# Editing a nanobody against a head decoration protein

The target is the head decoration protein of a Neisseriales bacterium, possibly just one domain of it.

Target sequence: MEVKMPNVFKDEYQNYDNLLTEATVKYTTGTETLQKGNKLKRGAVLGYISGTDKVTLVNKGATDTSKSVYCILATDIDATDKDMVVPVYYSGGFNTRNLTFGGNDTYKDHKLSARLVSIFFNSIPRG

Starting nanobody, numbered sequentially rather than by an antibody scheme: QVQLVESGGGLVQPGGSLRLSCVASGFTYSFYIMNWFRQAPGKEREFVAGVQGFYDEIYYADSVKGRFTVSRDDAKNTVYLQMNSLKPEDTGVYYCKRRERGRSDSLWGQGTQVTVSS

This is the structural model for those sequences.
């Protein structure tokens, strides 16, 4: 039994037996059309609207497909008066403190479904 | 390349039923959006129903809710549109449209004619 604790965090927990893979999920990106009526900040969590091929702020209470996580907004945007083509993330790890959701939703409402599409909500301690 | 082929259209009397199929061939990804659209003569193409394949989340236009049902068979790479209680206003060419998450382009099928008349 090895109890050499001071050095264990870095050198001895490395992937010396190749069991471990890269710890970070790759960020993949693209563009989507944000539906008019949305004024959002970078980190807004977006759902997809079947029929229009647009995205809008995710809302668990929606009666369409926008109730489920599709992508994450990559920039601040004001689409109040018109649809806007916007940059988005399709995958990666995101700090829950920087995410926004529609209605009364929190990251806990969407964590499992987002994970299924390679979007991971990470609660990072205040630093 | 993904290719889409619709089938199952035809002539039916009001109150009748039809089942449309949209078969996707080629390499496909597990997360996709498949939508049915229709176009009546002299009108713009309109959304009918759709599914997000991975979540199995389905949405219907108000005009078809309760009458049309979307389903799928992943083993056959096929999405179905079951159309019941058909009305003359359902007449048109029905198209399937596939969009994969992370791509901005969409693929369209060739369309299949549905005619509802007495």
């Amino acid at each position: 039994m090895e109890v050499k604790m001071p050095n264990v965090f870095k050198d001895e927990y490395q992937n010396y037996d190749n069991l471990l893979t890269e710890a970070t999920v790759k960020y993949t990106t693209g563009t989507e059309t944000l539906q008019k009526g949305n004024k959002l900040k970078r980190g807004a969590v977006l759902g997809y609207i079947s029929g229009t091929d647009k995205v809008t702020l995710v809302n668990k209470g929606a009666t369409d497909t926008s109730k489920s996580v599709y992508c994450i907004l990559a920039t601040d945007i004001d689409a109040t008066d018109k649809d806007m083509v916007v940059p988005v993330y399709y995958s990666g790890g995101f700090n829950t403190r920087n995410l926004t959701f529609g209605g009364n939703d929190t990251y806990k409402d969407h964590k499992l479904s987002a994970r299924l599409v390679s979007i991971f909500f990470n609660s990072i301690p205040r630093g | 390349q993904v290719q889409l082929v619709e089938s199952g259209g035809g002539l039916v009397q009001p109150g009748g039923s039809l089942r449309l199929s949209c078969v996707a061939s080629g390499f496909t990804y597990s997360f996709y959006i498949m939508n049915w659209f229709r176009q009546a003569p002299g009108k713009e193409r309109e959304f009918v129903a759709g599914v997000q394949g991975f979540y199995d989340e389905i949405y219907y236009a108000d005009s078809v809710k309760g009458r049309f049902t979307v389903s799928r068979d992943d083993a056959k790479n096929t999405v179905y549109l079951q159309m019941n209680s058909l009305k003359p206003e359902d007449t048109g060419v029905y198209y399937c449209k596939r969009r994969e998450r992370g791509r901005s382009d969409s693929l369209w099928g060739q369309g299949t004619q549905v005619t509802v008349s007495s």

All structures and effects on binding described here are computed, and none has been tested experimentally.

## Step 1: R101V

The starting nanobody is the first template, the best design so far. Its CDR3 residue Arg101 rests against target Tyr70, Tyr90 and Val117 and hydrogen-bonds to their backbones. R101V, applied to this binder, yields a looser predicted binder, and the template stands.

The variant cannot be placed reliably on the target. Valine is short and has no side-chain hydrogen-bond donors, so it probably cannot replace arginine's grip.

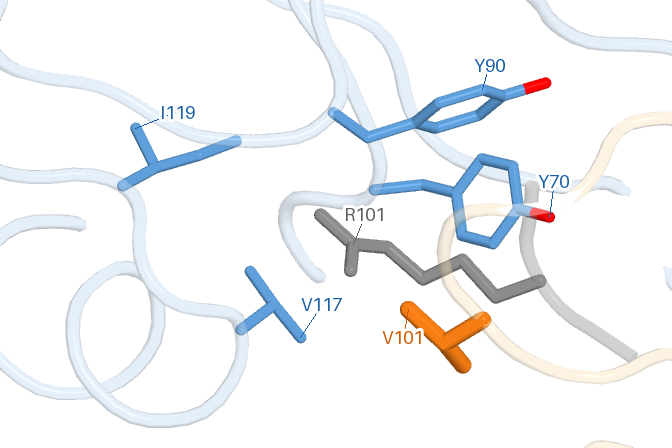
R101V beside target Tyr70, Tyr90, Val117 and Ile119, with the old side chain gray, the new one orange and target residues blue. Each close-up shows one of several predicted models, with close polar atoms joined by dashes; the text follows the consensus of the predictions, so the two can differ.

## Step 2: M34L

The binder's Met34, in CDR1, has no lasting contact with the target. Introduced into this binder, M34L is a predicted improvement and becomes part of the template.

Leu34 makes no steady contact either, but binder Asn35 gains a hydrogen bond to target Tyr48, while binder Phe54 and Tyr55 gain packing against target Tyr70 and Val69, respectively. This position usually faces a nanobody's core, so leucine may act by adjusting how the loops sit.

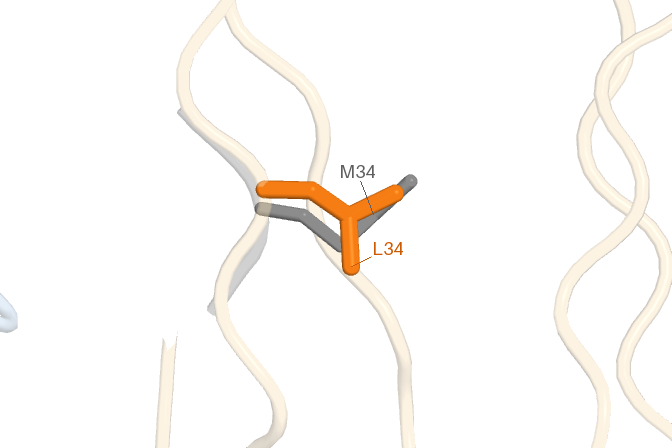
M34L, with no target residue near enough to draw.

## Step 3: G102L

Gly102, in the binder's CDR3, only grazes target Tyr70 and Tyr90. The binder bearing G102L is expected to engage the target far less tightly than the template does, and the edit is dropped.

No dependable bound structure emerges. Glycine takes little room and allows unusual backbone angles, so leucine may crowd the target or distort the loop that presents Arg101.

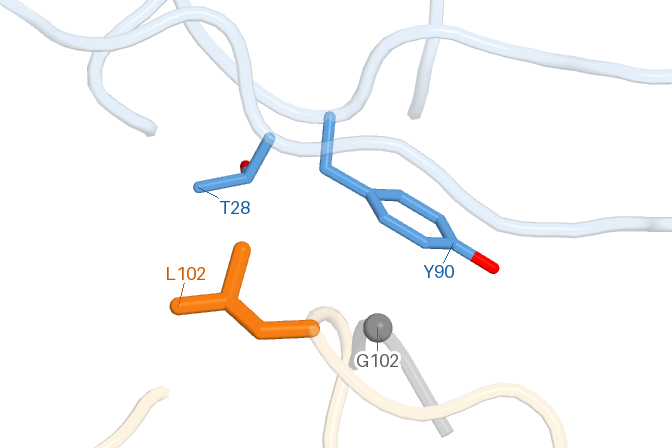
G102L near target Thr28 and Tyr90.

## Step 4: R101F

Binder Arg101 supplies both packing and backbone hydrogen bonds at target Tyr70, Tyr90 and Val117. The thing to know about R101F is that it weakens the modelled interaction, so arginine stays.

Phe101 keeps only the packing against Val117. The ring offers bulk but no donors for backbone carbonyls, suggesting that a large hydrophobic group is not enough here.

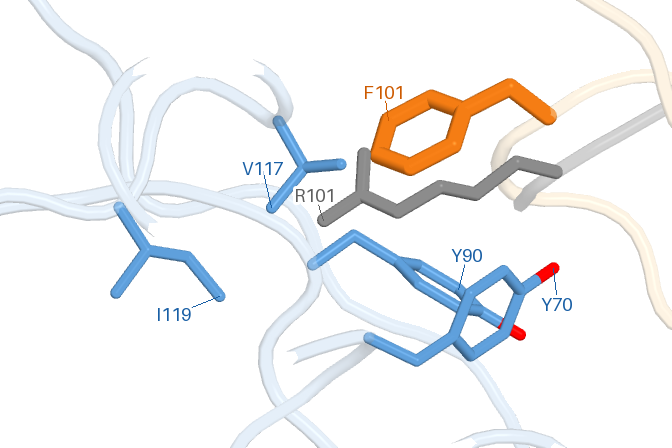
R101F among target Tyr70, Tyr90, Val117 and Ile119.

## Step 5: R99N

Arg99, in the binder's CDR3, forms salt bridges with target Glu32 and Asp53. R99N yields a much looser binder in the prediction and is discarded.

The variant has no convincing placement on the target. Asparagine is polar but short and neutral, so it likely lacks both the reach and the charge to pair with these acids.

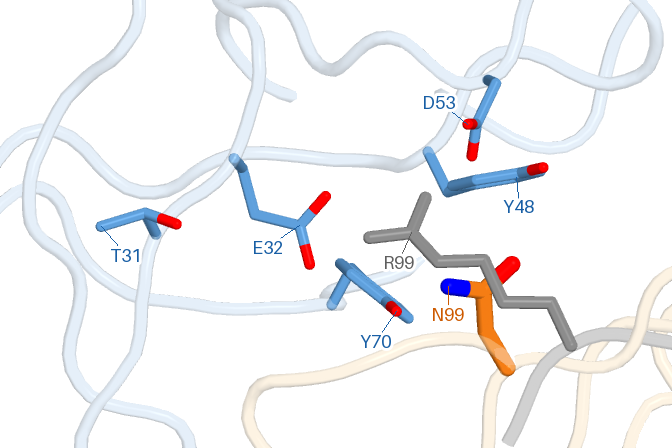
R99N with target Glu32, Tyr48 and Asp53 nearby.

## Step 6: Y55F

The binder's Tyr55, in CDR2, nestles against target Ser68, Val69, Ser113, Leu116 and Val117, hydrogen-bonding to the backbones of Val69 and Ser113. Y55F is a computed setback for binding, and the template is unchanged.

Phe55 retains most of the packing but loses Val69 and both hydrogen bonds. Binder Phe54 trades target Tyr70 for Leu116, and binder Phe31 picks up Tyr70. Since the edit removes only a hydroxyl, that group probably helps anchor the ring.

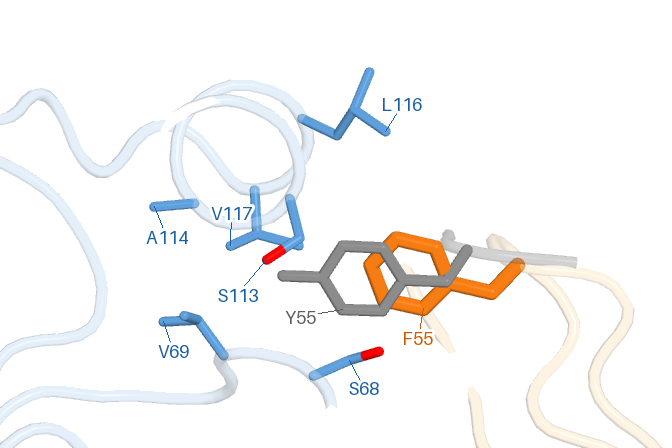
Y55F beside target Ser68, Val69, Ser113, Leu116 and Val117.

## Step 7: Q52H

In the template, the binder's CDR2 residue Gln52 lightly brushes target Tyr48, Thr65, Ser68 and Tyr70. With Q52H, the binder is predicted to engage the target less tightly, so the edit is set aside.

His52 does pack against Tyr48 and Thr65, but binder Tyr55 loses its packing with target Val69. A rigid, polar ring may fit this space awkwardly and disturb its neighbors.

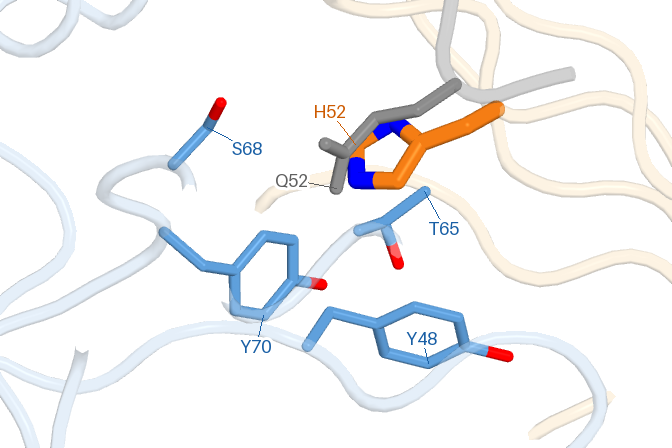
Q52H near target Tyr48, Thr65, Ser68 and Tyr70.

## Step 8: K97P

Lys97, at the base of the binder's CDR3, forms a salt bridge with target Asp53. K97P greatly weakens the predicted interaction and is not kept.

No reliable complex is found. Proline removes the positive charge, restricts the backbone and eliminates a backbone donor, so the lost bridge, a misshapen loop or both could be responsible.

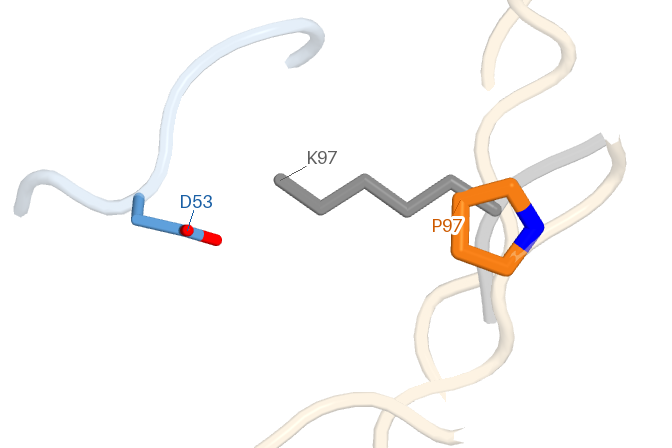
K97P beside target Asp53.

## Step 9: R99E

Binder Arg99 pairs its positive charge with target Glu32 and Asp53. Applied to the template, R99E yields a far looser predicted binder, and arginine remains.

The binding arrangement becomes uncertain. Glutamate would bring a negative charge next to two others, making repulsion plausible. Neutral asparagine also fares badly, however, so losing arginine may be damaging enough.

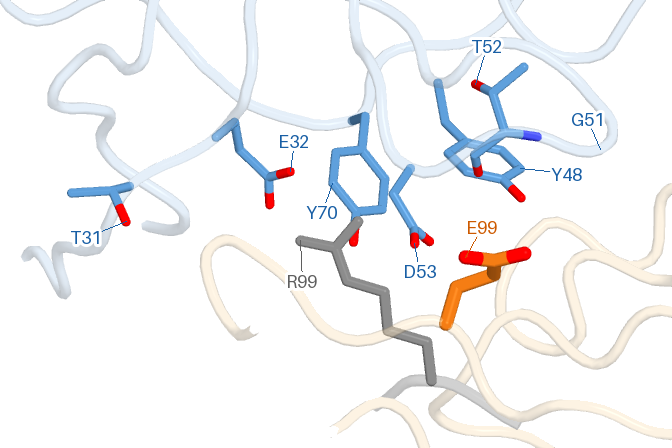
R99E, laid onto the earlier design's pose, near target Glu32, Tyr48 and Asp53.

## Step 10: Q52N

Binder Gln52 makes only glancing contact with target Tyr48, Thr65, Ser68 and Tyr70. Introduced here, Q52N is a predicted setback and is left behind.

Asn52 merely skims Thr65. Binder Arg99 gains packing with target Tyr48, and binder Ser106 a hydrogen bond to target Asp53, but the contacts that arrived with M34L disappear. The shorter amide probably leaves this space underfilled, letting the interface shift.

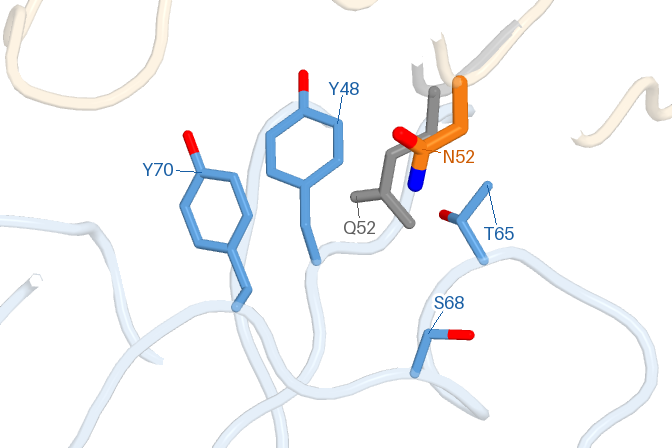
Q52N near target Tyr48, Thr65, Ser68 and Tyr70.

## Step 11: Q52L

Binder Gln52 sits loosely among target Tyr48, Thr65, Ser68 and Tyr70. The binder bearing Q52L engages the target more tightly in the model, and the edit joins M34L in the template.

Leu52 packs against Tyr48 and Thr65, and binder Glu57 gains a salt bridge with target Lys67. Histidine reaches the same Tyr48 and Thr65 without benefit, so the nature of the contact seems to matter. Leucine can meet an aromatic ring and a threonine methyl without burying polar atoms.

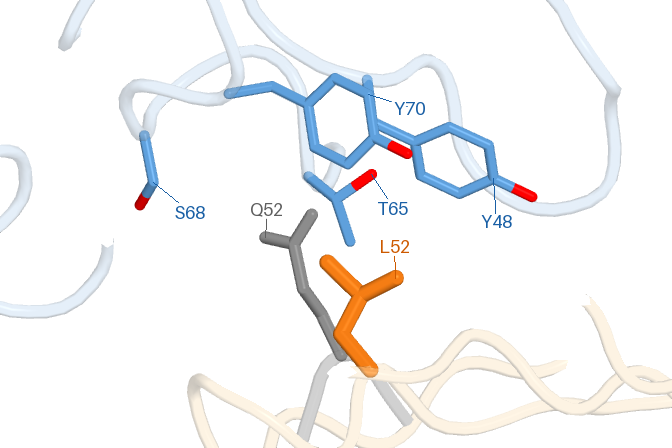
Q52L near target Tyr48, Thr65, Ser68 and Tyr70.

## Step 12: Y55W

Binder Tyr55 lies between the target's Ser68–Val69 loop and the helix carrying Ser113, Leu116 and Val117, with backbone hydrogen bonds to Val69 and Ser113. Y55W weakens the computed interaction, so tyrosine stays.

Trp55 keeps the Val69 bond and packs against Tyr70 and Val117, but gives up its other contacts. The bridge from binder Glu57 to target Lys67 also goes. The larger ring apparently cannot sit as tyrosine does, bonded to both sides.

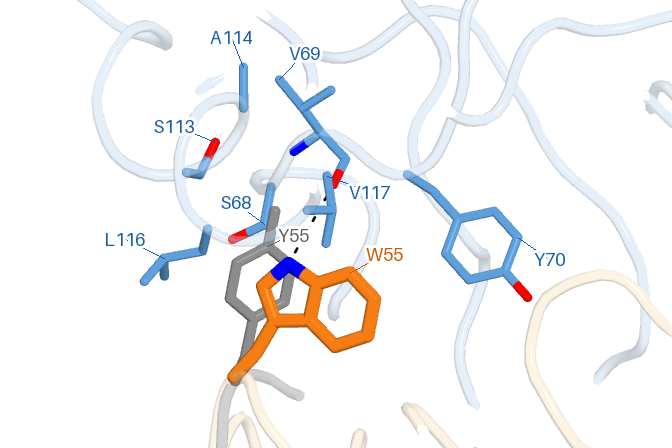
Y55W beside target Val69, Tyr70, Ser113, Leu116 and Val117.

## Step 13: R101Y

In the template carrying Leu34 and Leu52, Arg101 still packs against target Tyr70, Tyr90 and Val117 and bonds to their backbones. R101Y yields a much looser predicted binder and is not adopted.

Tyr101 keeps its packing and backbone hydrogen bond only with Val117. One hydroxyl on a stiff ring seems a poor substitute for arginine's flexible chain and charged, donor-rich tip.

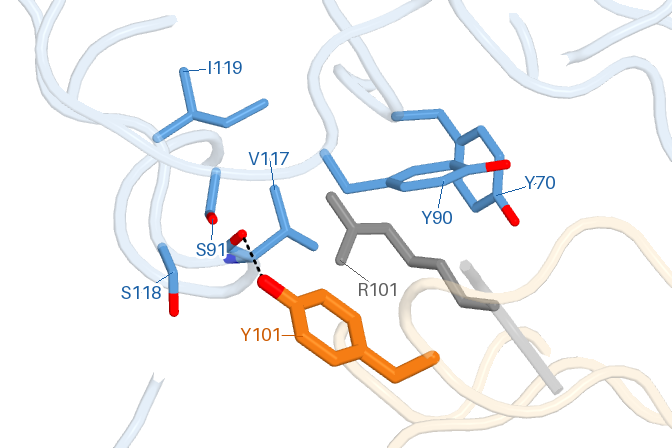
R101Y among target Tyr70, Tyr90, Val117 and Ile119.

## Step 14: R99V

In the current template, binder Arg99 forms a salt bridge with target Glu32. R99V is a large predicted setback for binding, and the template stands.

The variant finds no trustworthy position on the target. Polar, acidic and now hydrophobic replacements all give this result, which points to a need for arginine's positive charge, its length or both.

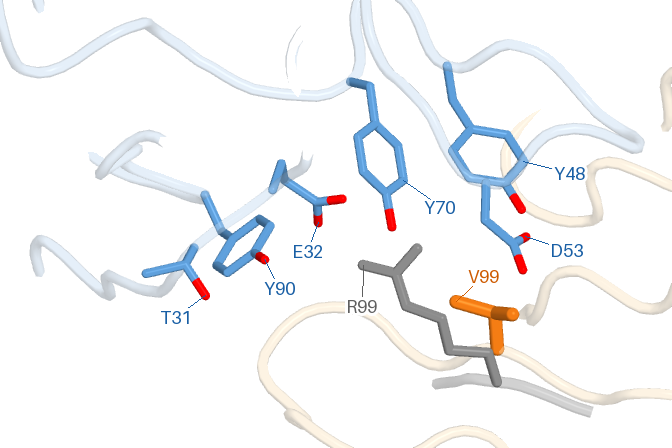
R99V with target Glu32, Tyr48 and Asp53 nearby.

## Step 15: S104Q

Ser104, in the binder's CDR3, has no consistent target contact. The binder bearing S104Q is expected to engage the target about as tightly as the template does, so serine is retained.

Gln104 reaches the backbone of target Thr31 with a hydrogen bond. A bond at the interface's edge may simply replace one to water, giving little net gain.

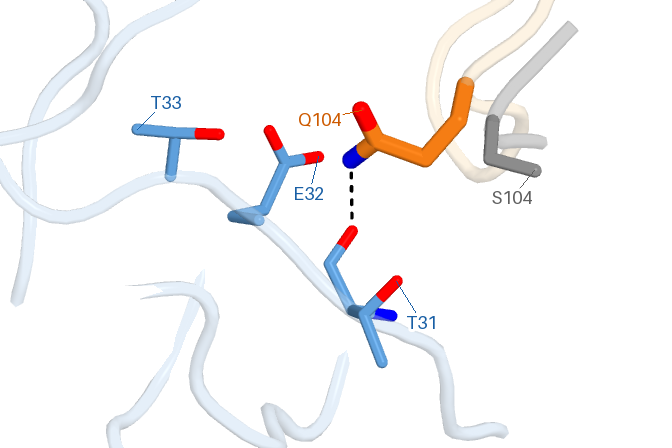
S104Q beside target Thr31, Glu32 and Thr33.

## Step 16: G53T

Gly53, in the binder's CDR2, makes no persistent contact with the target. The thing to know about G53T is that it greatly strengthens the predicted interaction, and it enters the template.

Thr53 has no steady target contact either, so contacts do not explain the gain. One possibility is that replacing flexible glycine with a branched residue steadies the loop presenting Leu52, Phe54 and Tyr55.

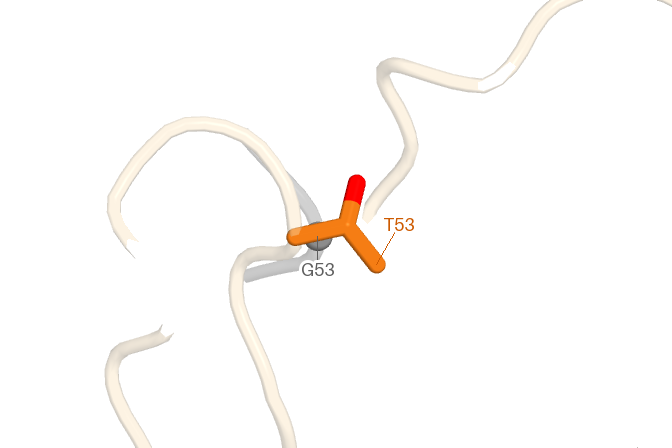
G53T, with no target residue close enough to show.

## Step 17: R101Y

With Thr53 in the template, binder Arg101 keeps its packing and backbone hydrogen bonds at target Tyr70, Tyr90 and Val117. R101Y, applied to this binder, yields a looser predicted binder and is not carried forward.

This time Tyr101 makes the same kinds of contact with all those partners. Binder Tyr55 gains packing with target Val69, but both it and binder Phe31 lose target Val117. Those losses, or the missing positive charge, may explain why matching arginine's partners is not enough.

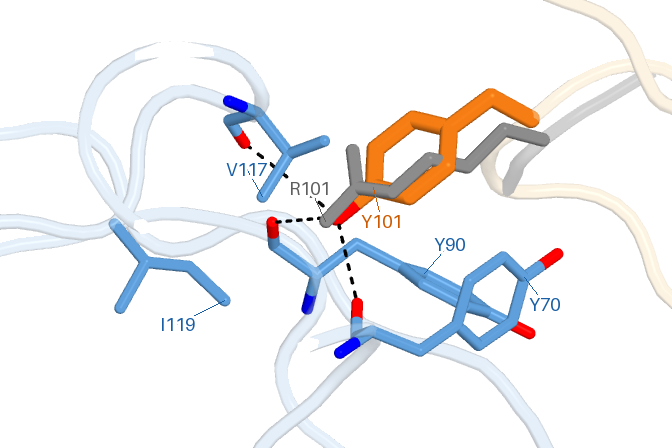
R101Y with target Tyr70, Tyr90, Val117 and Ile119.

## The resulting design

The best design carries M34L, Q52L and G53T. It is predicted to bind far better than the starting nanobody, with a confidently modelled interface.

Final sequence: QVQLVESGGGLVQPGGSLRLSCVASGFTYSFYILNWFRQAPGKEREFVAGVLTFYDEIYYADSVKGRFTVSRDDAKNTVYLQMNSLKPEDTGVYYCKRRERGRSDSLWGQGTQVTVSS

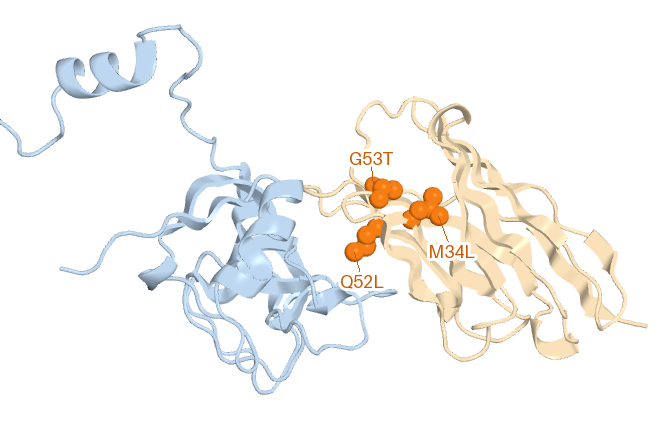
The final complex, with the target pale blue, the binder pale orange and side chains that differ from the start as orange spheres.

## What this target wants from a binder

The predictions favor positive charge in CDR3: Lys97 against target Asp53, Arg99 against target Glu32, and Arg101 bonding to the backbones of target Tyr70, Tyr90 and Val117. In CDR2, they favor leucine at 52 against target Tyr48 and Thr65, and tyrosine at 55 linking the backbones of target Val69 and Ser113. Leucine at binder position 34 and threonine at 53 appear to help indirectly.

Binder Phe31, Ile33 and Phe54 add hydrophobic packing across target Tyr48, Tyr70 and Val117, and binder Glu57 pairs with target Lys67, though these positions are not varied here.

The predictions disfavor removing the CDR3 charges, putting leucine in place of binder Gly102, changing the ring at 55, and using histidine or asparagine at 52. An added contact alone, as with Gln104, need not improve predicted binding.